Design review of a minibinder against a Burkholderiales HD domain-containing protein

The starting design was an 80-residue minibinder that laid its first and fourth helices against a mostly helical face of the target, an HD domain-containing protein from Burkholderiales. All structures were computed, and every binding outcome was a prediction from the modelled interface, not a measurement.

Starting design: MSDKERFAELLKVLIKEMLEDLSEEKKDDPEIQEVIEEFYEVLERIGTDAKKAQEAFDILQKLVDGSLTPEQVKEKLSKI

Target: MKLLDAYKLAATLHAGQVDKGGRPYIEHLSRVFIRVLEQGGERDQQIAALLHDAIEDGHTTEDSLLELGVPRTAVELIAVLTRREGQSYSDYIRGVLARDRAALVKRCDLADNLDEERLNVLAPQVSQRLKAKYGGALSILDGLVQDAA

In silico complex, binder last:
């Protein structure tokens, strides 16, 4: 699958979706993709960056992505990056940490969510809650905080 | 890197992969290079409009697959 095909698929699946600041969701996915490239992510991790929310946001399934030509290794990463129904956020992050290749993508996702350009357009108490949530997750993935704490 | 710079880098990555299907002789063709320059100008004008970006990429694909001439592609791009 070419990266342009993955970009077009992501843009189609998330058409009309906006982020918390009211910007088209494809902009977030695009920035996560570029962060993954900057971190030396491989082709399947690059594709996963563009599509990492497609299953979680209810736009597609693993089987549908495979049928559309998304590589199996990318679909497996997207599956790891999809929080299961009833799964706590903490357990989800620990599951991602167990897969280094998925963890790279998630760190890039959290870095975009924590970017001041995203946080500064939100109400202060929303911004503070998200900073605490995403900052905590990033610290766990980077090994700066012990899970038992 | 700013949001604007990251978007510009995305477009460069996508364009570069798309144009890998061109032969080296075509990559050095001045008419092809004019179309590529026009495409970059269109993408700067579009900004983060994903629908227009897809339209522009679809037009450029026709240059790559040979279904439109460079002049036809330039004309279509000028109208986005």
């Amino acid at each position: 699958m070419k990266l342009l095909d993955a970009y077009k698929l992501a843009a189609t699946l998330h058409a009309g979706q906006v982020d918390k600041g009211g910007r088209p969701y494809i902009e977030h996915l695009s920035r996560v993709f570029i962060r993954v490239l900057e971190q030396g992510g491989e082709r399947d991790q690059q594709i996963a960056a563009l599509l990492h929310d497609a299953i979680e946001d209810g736009h597609t399934t693993e089987d549908s992505l495979l049928e559309l030509g998304v590589p199996r290794t990318a679909v497996e990463l997207i599956a790891v990056l999809t929080r299961r129904e009833g799964q706590s956020y903490s357990d989800y992050i620990r599951g991602v940490l167990a897969r280094d290749r998925a963890a790279l993508v998630k760190r890039c996702d959290l870095a975009d969510n924590l970017d001041e350009e995203r946080l500064n357009v939100l109400a202060p108490q929303v911004s503070q809650r998200l900073k605490a949530k995403y900052g905590g997750a990033l610290s766990i993935l980077d090994g700066l905080v012990q899970d038992a704490a | 890197m700013s949001d604007k710079e990251r978007f510009a880098e995305l477009l460069k990555v996508l364009i570069k992969e798309m144009l890998e299907d061109l032969s080296e002789e075509k990559k050095d063709d001045p008419e092809i290079q004019e179309v590529i320059e026009e495409f970059y100008e269109v993408l700067e004008r579009i900004g983060t409009d994903a629908k227009k970006a897809q339209e522009a990429f679809d037009i450029l694909q026709k240059l790559v697959d040979g279904s439109l001439t460079p002049e036809q592609v330039k004309e279509k791009l000028s109208k986005i």

On helix 1, binder Leu10, Val13 and Leu14 covered a hydrophobic patch formed by target Leu3, Leu4, Tyr7, Phe33, Ile34 and Leu37. Salt bridges flanked it: binder Asp3 paired with target Arg31 and Arg118, binder Arg6 with target Glu38, binder Glu17 with target Arg43, and Asp21, in a binder loop, with target Lys2. From helix 4, binder Phe57 rested against target Leu4, and binder Asp58 paired with target Lys8. Each variant was built on, and compared with, the best design so far, called the baseline.

1. Leucine in place of Gln54 raised predicted affinity and was carried forward. The glutamine, on binder helix 4, had only grazed target Lys8, Ala11 and Thr12, whereas leucine settled against target Tyr7. A nonpolar side chain probably suited that aromatic ring better, enough to outweigh the loss of a hydrogen bond from binder Thr48 to target Glu27.

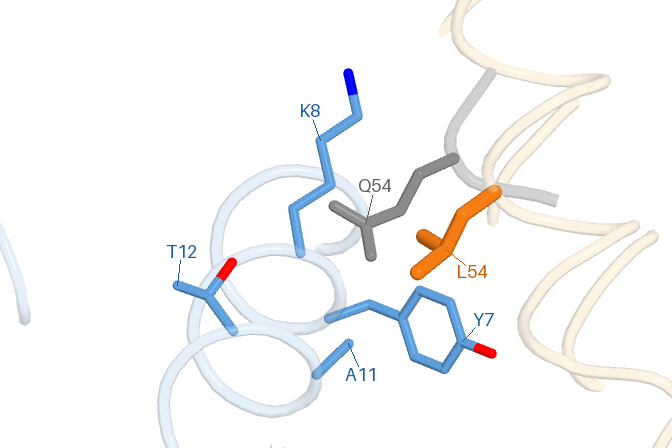
Leucine (orange) in place of binder Gln54 (gray), with target Tyr7, Lys8, Ala11 and Thr12 in blue. Dashes in these pictures mark polar contacts in a single prediction; the description keeps to bonds found in a majority of the models.

2. Serine in place of Arg6 reduced predicted binding, and the baseline stood. The arginine had stretched from helix 1 across target Arg31, Ile34 and Arg35 and paired with Glu38. Serine reached only target Arg31, so the cost may have come from lost packing, the lost salt bridge or both.

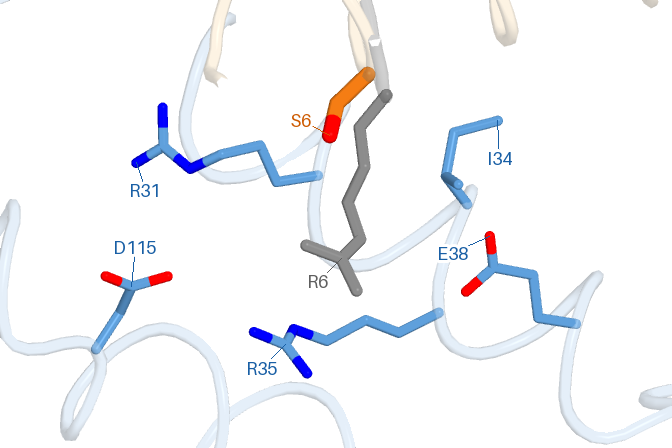
Serine in place of binder Arg6, with target Arg31, Ile34, Arg35 and Glu38.

3. With histidine in place of Asp3 and phenylalanine in place of Leu10, predicted affinity was higher, and both entered the baseline. Despite its salt bridges, binder Asp3 had sat near the negative charges of target Asp112, Asp115 and Glu117; histidine instead hydrogen-bonded to the latter two. Binder Phe10 kept the leucine's contacts with target Tyr7, Ser30, Phe33 and Ile34 and also reached Leu50. Relief of repulsion and fuller packing were both plausible causes, but neither mutation was tested alone.

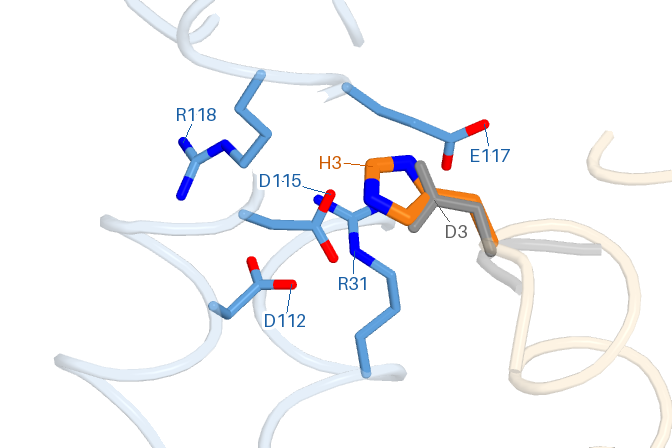
Histidine in place of binder Asp3, with target Arg31, Asp112, Asp115, Glu117 and Arg118.

4. Glycine in place of Met1, valine in place of Ala50, methionine in place of Leu54 and asparagine in place of Asp58 together lowered predicted affinity and were dropped. Binder Gly1 made no lasting contact, while on helix 4, Val50 met target Ile26 and binder Met54 lay against target Tyr7 and Ala11. Binder Asn58 held target Lys8 by a hydrogen bond instead of a salt bridge, one possible source of the loss.

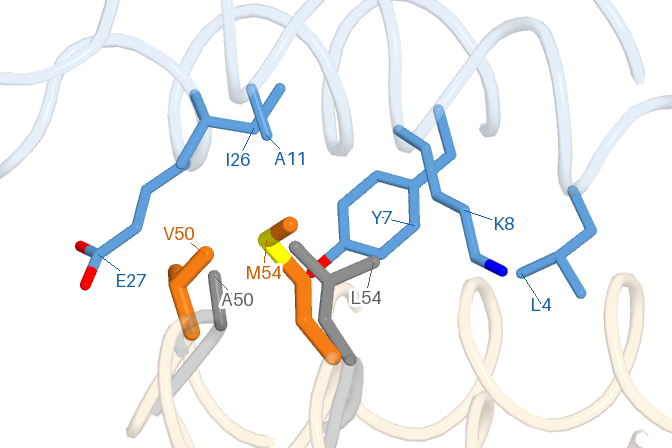
Methionine in place of binder Leu54 and valine in place of Ala50, with target Tyr7, Lys8, Ala11 and Ile26.

5. A variant with phenylalanine in place of Met1, tyrosine in place of Phe10, threonine in place of Phe57 and glutamate in place of Asp58 had far lower predicted affinity and was set aside. It could not be placed reliably on the target, so its contacts were unknown. Burying a hydroxyl near target Phe33 and Leu50 may have been costly, as may removing the ring beside target Leu4.

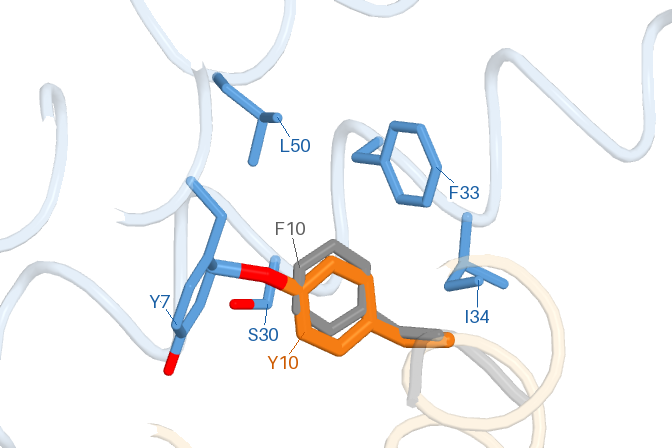
Tyrosine in place of binder Phe10, with target Tyr7, Ser30, Phe33, Ile34 and Leu50.

6. Leucine in place of Phe57 left predicted binding about unchanged and was not adopted. This helix 4 position kept its contact with target Leu4 and added Tyr7. Binder Met18 gained contact with target Leu4 as binder Leu14 lost it, suggesting that the packing was mostly redistributed.

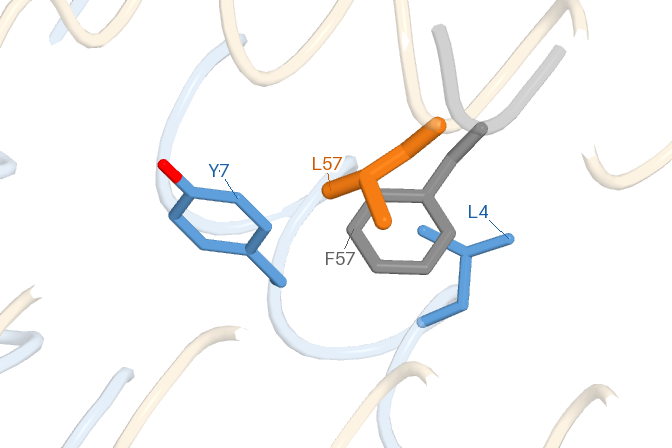
Leucine in place of binder Phe57, with target Leu4 and Tyr7.

7. Aspartate in place of Glu17 improved predicted binding and joined the baseline. The shorter acid, late in helix 1, kept the salt bridge to target Arg43 and the hydrogen bond to the backbone of target Leu3, and it added a backbone hydrogen bond with target Lys2. Binder Met18 also came against target Leu4. The same charge at shorter reach probably allowed a closer fit.

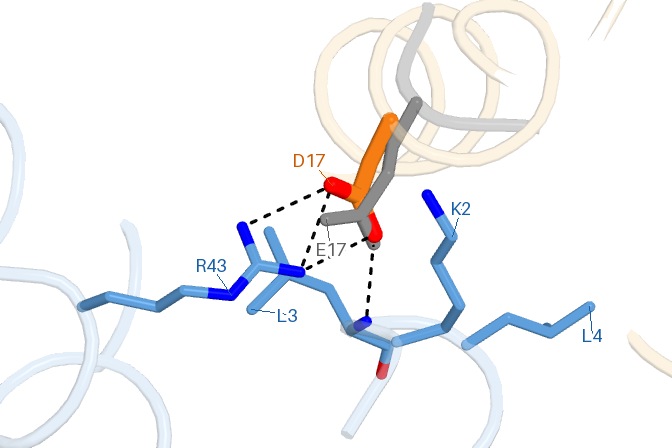
Aspartate in place of binder Glu17, with target Lys2, Leu3, Leu4 and Arg43.

8. With threonine in place of Phe7 and aspartate in place of Glu9, predicted affinity was lower, and neither was kept. Binder Thr7 lost the contact that the ring had made with target Ser30. Binder Asp9 lay against target Ile34 but brought its charge close to target Glu38. Either lost packing or repulsion along helix 1 could have been responsible.

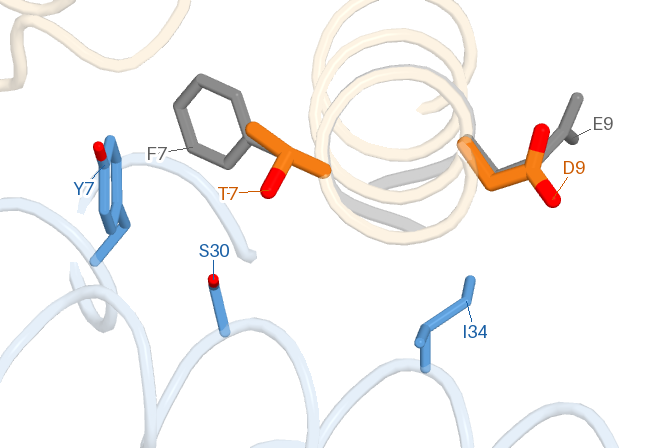
Aspartate in place of binder Glu9 and threonine in place of Phe7, with target Tyr7, Ser30 and Ile34.

9. Tryptophan in place of His3 and tyrosine in place of Arg6 gave much the same predicted affinity, so the baseline stayed. Binder Trp3 kept a hydrogen bond to target Asp115 and reached Arg23, but gave up those to target Arg31 and Glu117. Binder Tyr6 covered target Arg31 and Ile34 without the salt bridge to Glu38, and binder Thr48 gained hydrogen bonds to target Arg23 and Glu27. Gains and losses may have cancelled.

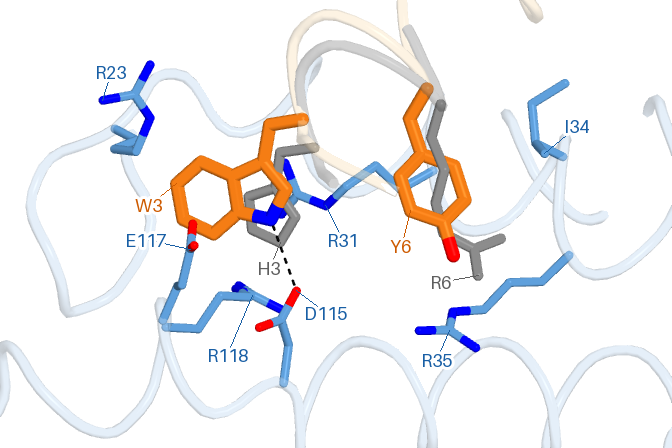
Tryptophan in place of binder His3 and tyrosine in place of Arg6, with target Arg23, Arg31, Ile34, Asp115 and Glu117.

10. Isoleucine in place of Phe7, leucine in place of Phe10 and proline in place of both Asp17 and Leu54 sharply reduced predicted binding and were discarded. No dependable model of the complex emerged. Proline lacks the backbone amide hydrogen that a helix relies on, so one in each binding helix was a likely cause, though two aromatic rings were also removed.

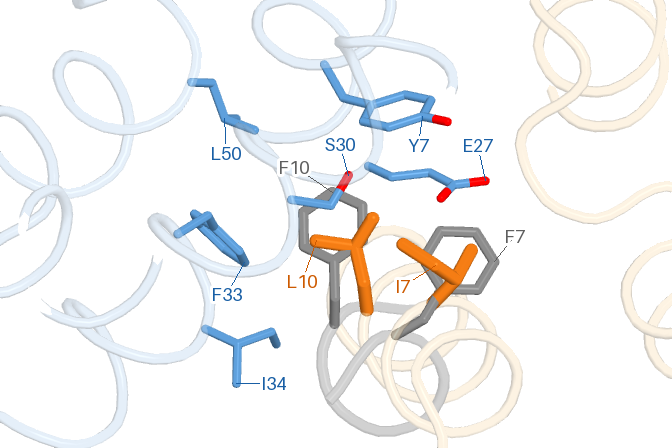
Leucine in place of binder Phe10 and isoleucine in place of Phe7, with target Tyr7, Ser30, Phe33, Ile34 and Leu50.

11. Leucine in place of Phe57, now on the baseline carrying Asp17, lowered predicted affinity, and the phenylalanine stayed. Leucine again touched target Leu4 and Tyr7, and binder Glu9 gained contact with target Ile34. These contacts did not explain why a previously neutral mutation now carried a cost.

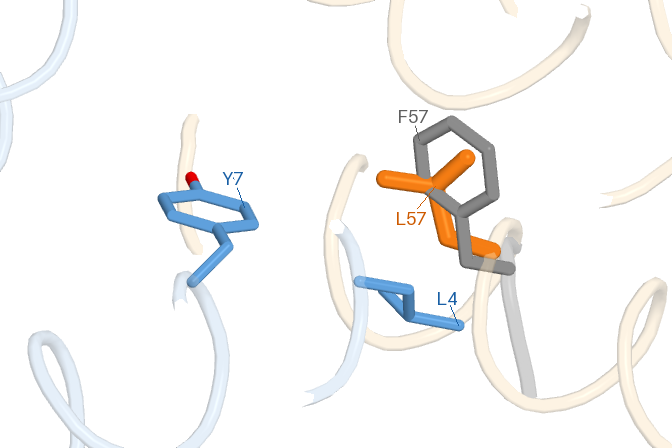
Leucine in place of binder Phe57, beside target Leu4 and Tyr7.

12. Glutamine in place of Lys26 reduced predicted binding and was not kept. Neither side chain at this position on binder helix 2 made a lasting contact with the target, so the interface offered no explanation.

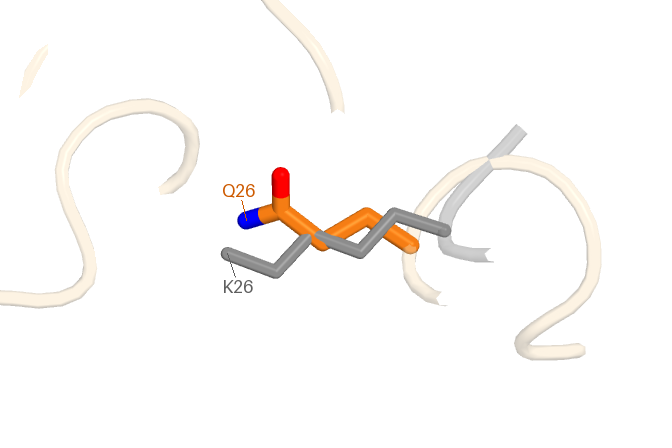
Glutamine in place of binder Lys26, with no target residue near enough to be drawn.

13. With proline in place of Leu14, predicted affinity was far lower, and the baseline held. The leucine had nestled among target Leu3, Leu4 and Tyr7, and the variant had no trustworthy bound arrangement. Proline probably both removed this hydrophobic anchor and distorted binder helix 1.

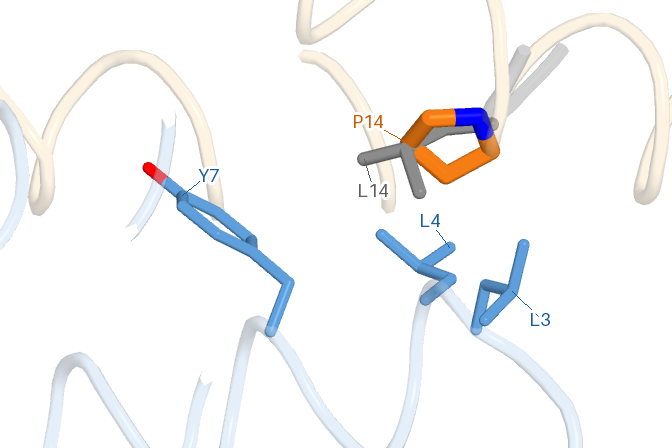
Proline in place of binder Leu14, with target Leu3, Leu4 and Tyr7.

14. Phenylalanine in place of Glu9, methionine in place of Phe10, glutamine in place of Leu54 and leucine in place of Phe57 greatly reduced predicted binding, and none was retained. Binder Phe9 met target Ile34, but binder Met10 fell short of target Leu50, and binder Gln54 lost target Tyr7. Undoing the gain of variant 1 while repeating the mutation of variant 11 probably explained part of the drop.

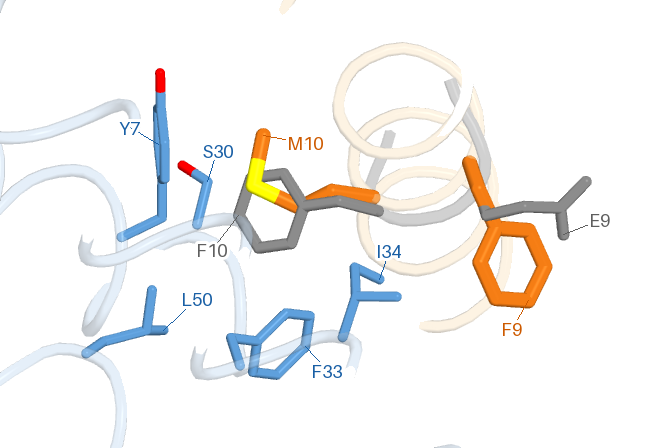
Methionine in place of binder Phe10 and phenylalanine in place of Glu9, with target Tyr7, Phe33, Ile34 and Leu50.

15. Tryptophan in place of both Phe10 and Asp17 gave much lower predicted affinity, and the variant was dropped. Its position on the target was too uncertain to yield contacts. The double ring may have overfilled the space by target Phe33 and Leu50, and at binder position 17 it removed the charge partner of target Arg43.

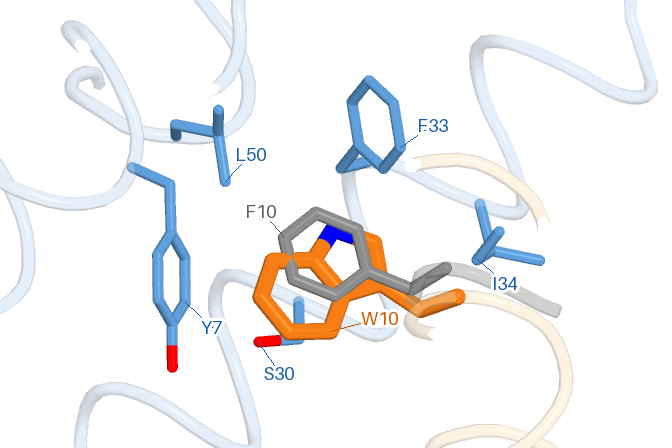
Tryptophan in place of binder Phe10, with target Tyr7, Ser30, Phe33, Ile34 and Leu50.

16. Glutamate in place of Met18 made little difference to predicted binding, leaving the baseline as it was. Like methionine, it lay against target Leu4, which suggested that this helix 1 position did not need a hydrophobic side chain. A new salt bridge from binder Asp17 to target Lys2 brought no clear net benefit.

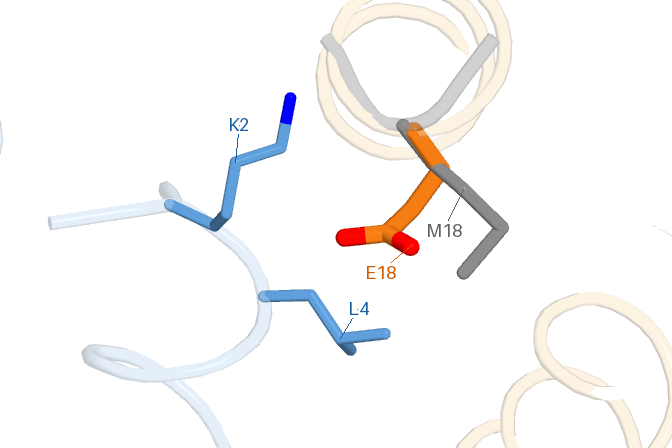
Glutamate in place of binder Met18, with target Lys2 and Leu4.

17. With lysine in place of Gln61, predicted affinity was essentially unchanged, and the mutation was not taken up. The glutamine, on helix 4, had only brushed target Leu4. The new positive charge sat near target Lys8, but perhaps two flexible side chains could limit the repulsion.

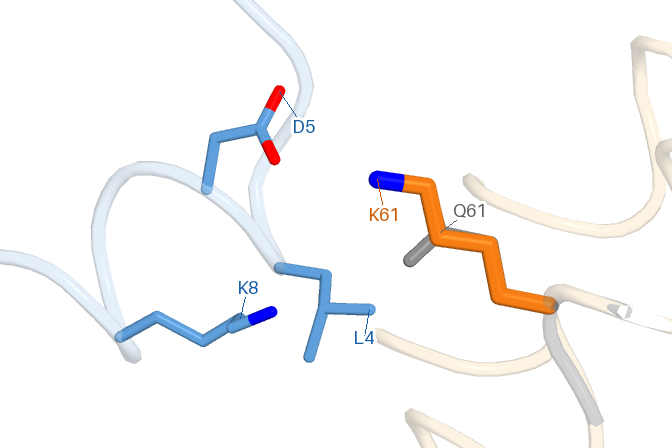
Lysine in place of binder Gln61, with target Leu4, Asp5 and Lys8.

18. Tryptophan in place of Asp17, on its own, lowered predicted affinity steeply, so the aspartate remained. The ring leaned on target Leu3 and Arg43, but the salt bridge and the hydrogen bonds with target Lys2 and Leu3 were gone. Bulk apparently could not replace these polar links. This mutation might also have sufficed to explain variant 15, leaving the effect of tryptophan at binder position 10 unresolved.

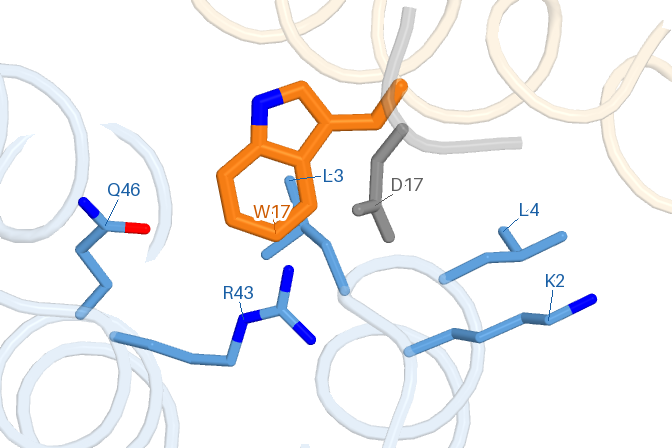
Tryptophan in place of binder Asp17, with target Lys2, Leu3, Leu4, Arg43 and Gln46.

19. Tyrosine in place of Arg6, glutamate in place of Met18, serine in place of Ala50 and isoleucine in place of Leu60 improved predicted binding, and all were kept. Binder Tyr6 covered target Arg31, Ile34 and Arg35, giving up the salt bridge to Glu38 but removing a positive charge beside Arg35. Binder Ser50 hydrogen-bonded to target Tyr7, which the alanine had hardly reached, and binder Thr48 bonded to target Arg23 and Glu27. Binder Glu18 stayed against target Leu4, binder Ile60 made no lasting contact, and binder His3 lost some of its hold on target Glu117 and Arg118. The new hydrogen bonds and reduced repulsion may both have helped, but no single mutation could be credited.

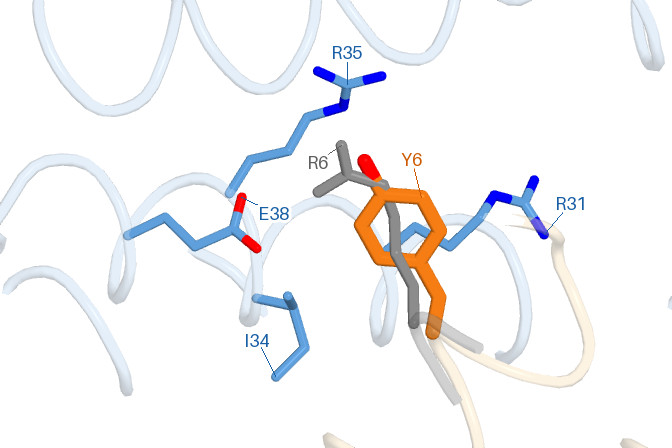
Tyrosine in place of binder Arg6, with target Arg31, Ile34, Arg35 and Glu38.

Variant 19 was the best design overall, with far higher predicted affinity than the start and a confidently modelled interface.

Final design: MSHKEYFAEFLKVLIKDELEDLSEEKKDDPEIQEVIEEFYEVLERIGTDSKKALEAFDIIQKLVDGSLTPEQVKEKLSKI

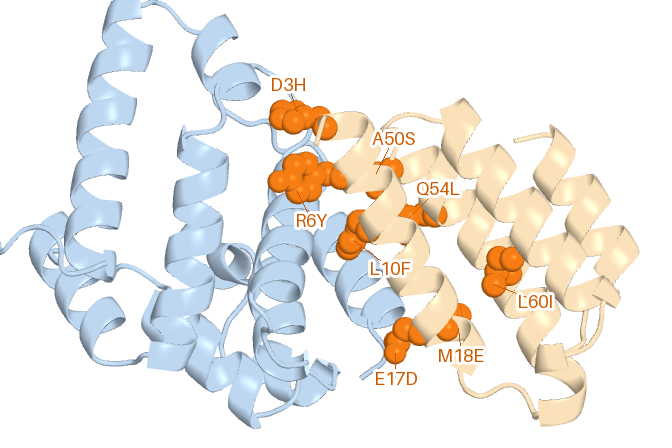
The whole final complex, with the target in pale blue, the binder in pale orange and the side chains that differ from the start as orange spheres.

The predictions favored a hydrophobic center carried on two intact helices. Binder Phe10 reached past target Phe33 and Ile34 to Leu50, with binder Val13 and Leu14 alongside, while binder Leu54 and Phe57 covered target Tyr7 and Leu4. The clearest evidence, from single mutations, was for leucine at binder position 54 and for a short acid at position 17, facing target Arg43 and the backbone of Leu3.

Around that center, the predictions favored a large side chain at binder position 6, either arginine or tyrosine. Combined mutations gave less direct support for an uncharged hydrogen-bonding residue at binder position 3, near target Asp115 and Glu117, and for phenylalanine at binder position 7, serine at 50 and aspartate at 58. The predictions argued against proline in the binding helices, a bulky aromatic at 17, serine at 6 and glutamine at 54. Leucine at 57 was neutral at best, and glutamine at 26 carried an unexplained cost. Every variant that replaced binder Phe10 had far lower predicted affinity, though always with other mutations present, so phenylalanine remained the best-supported choice there.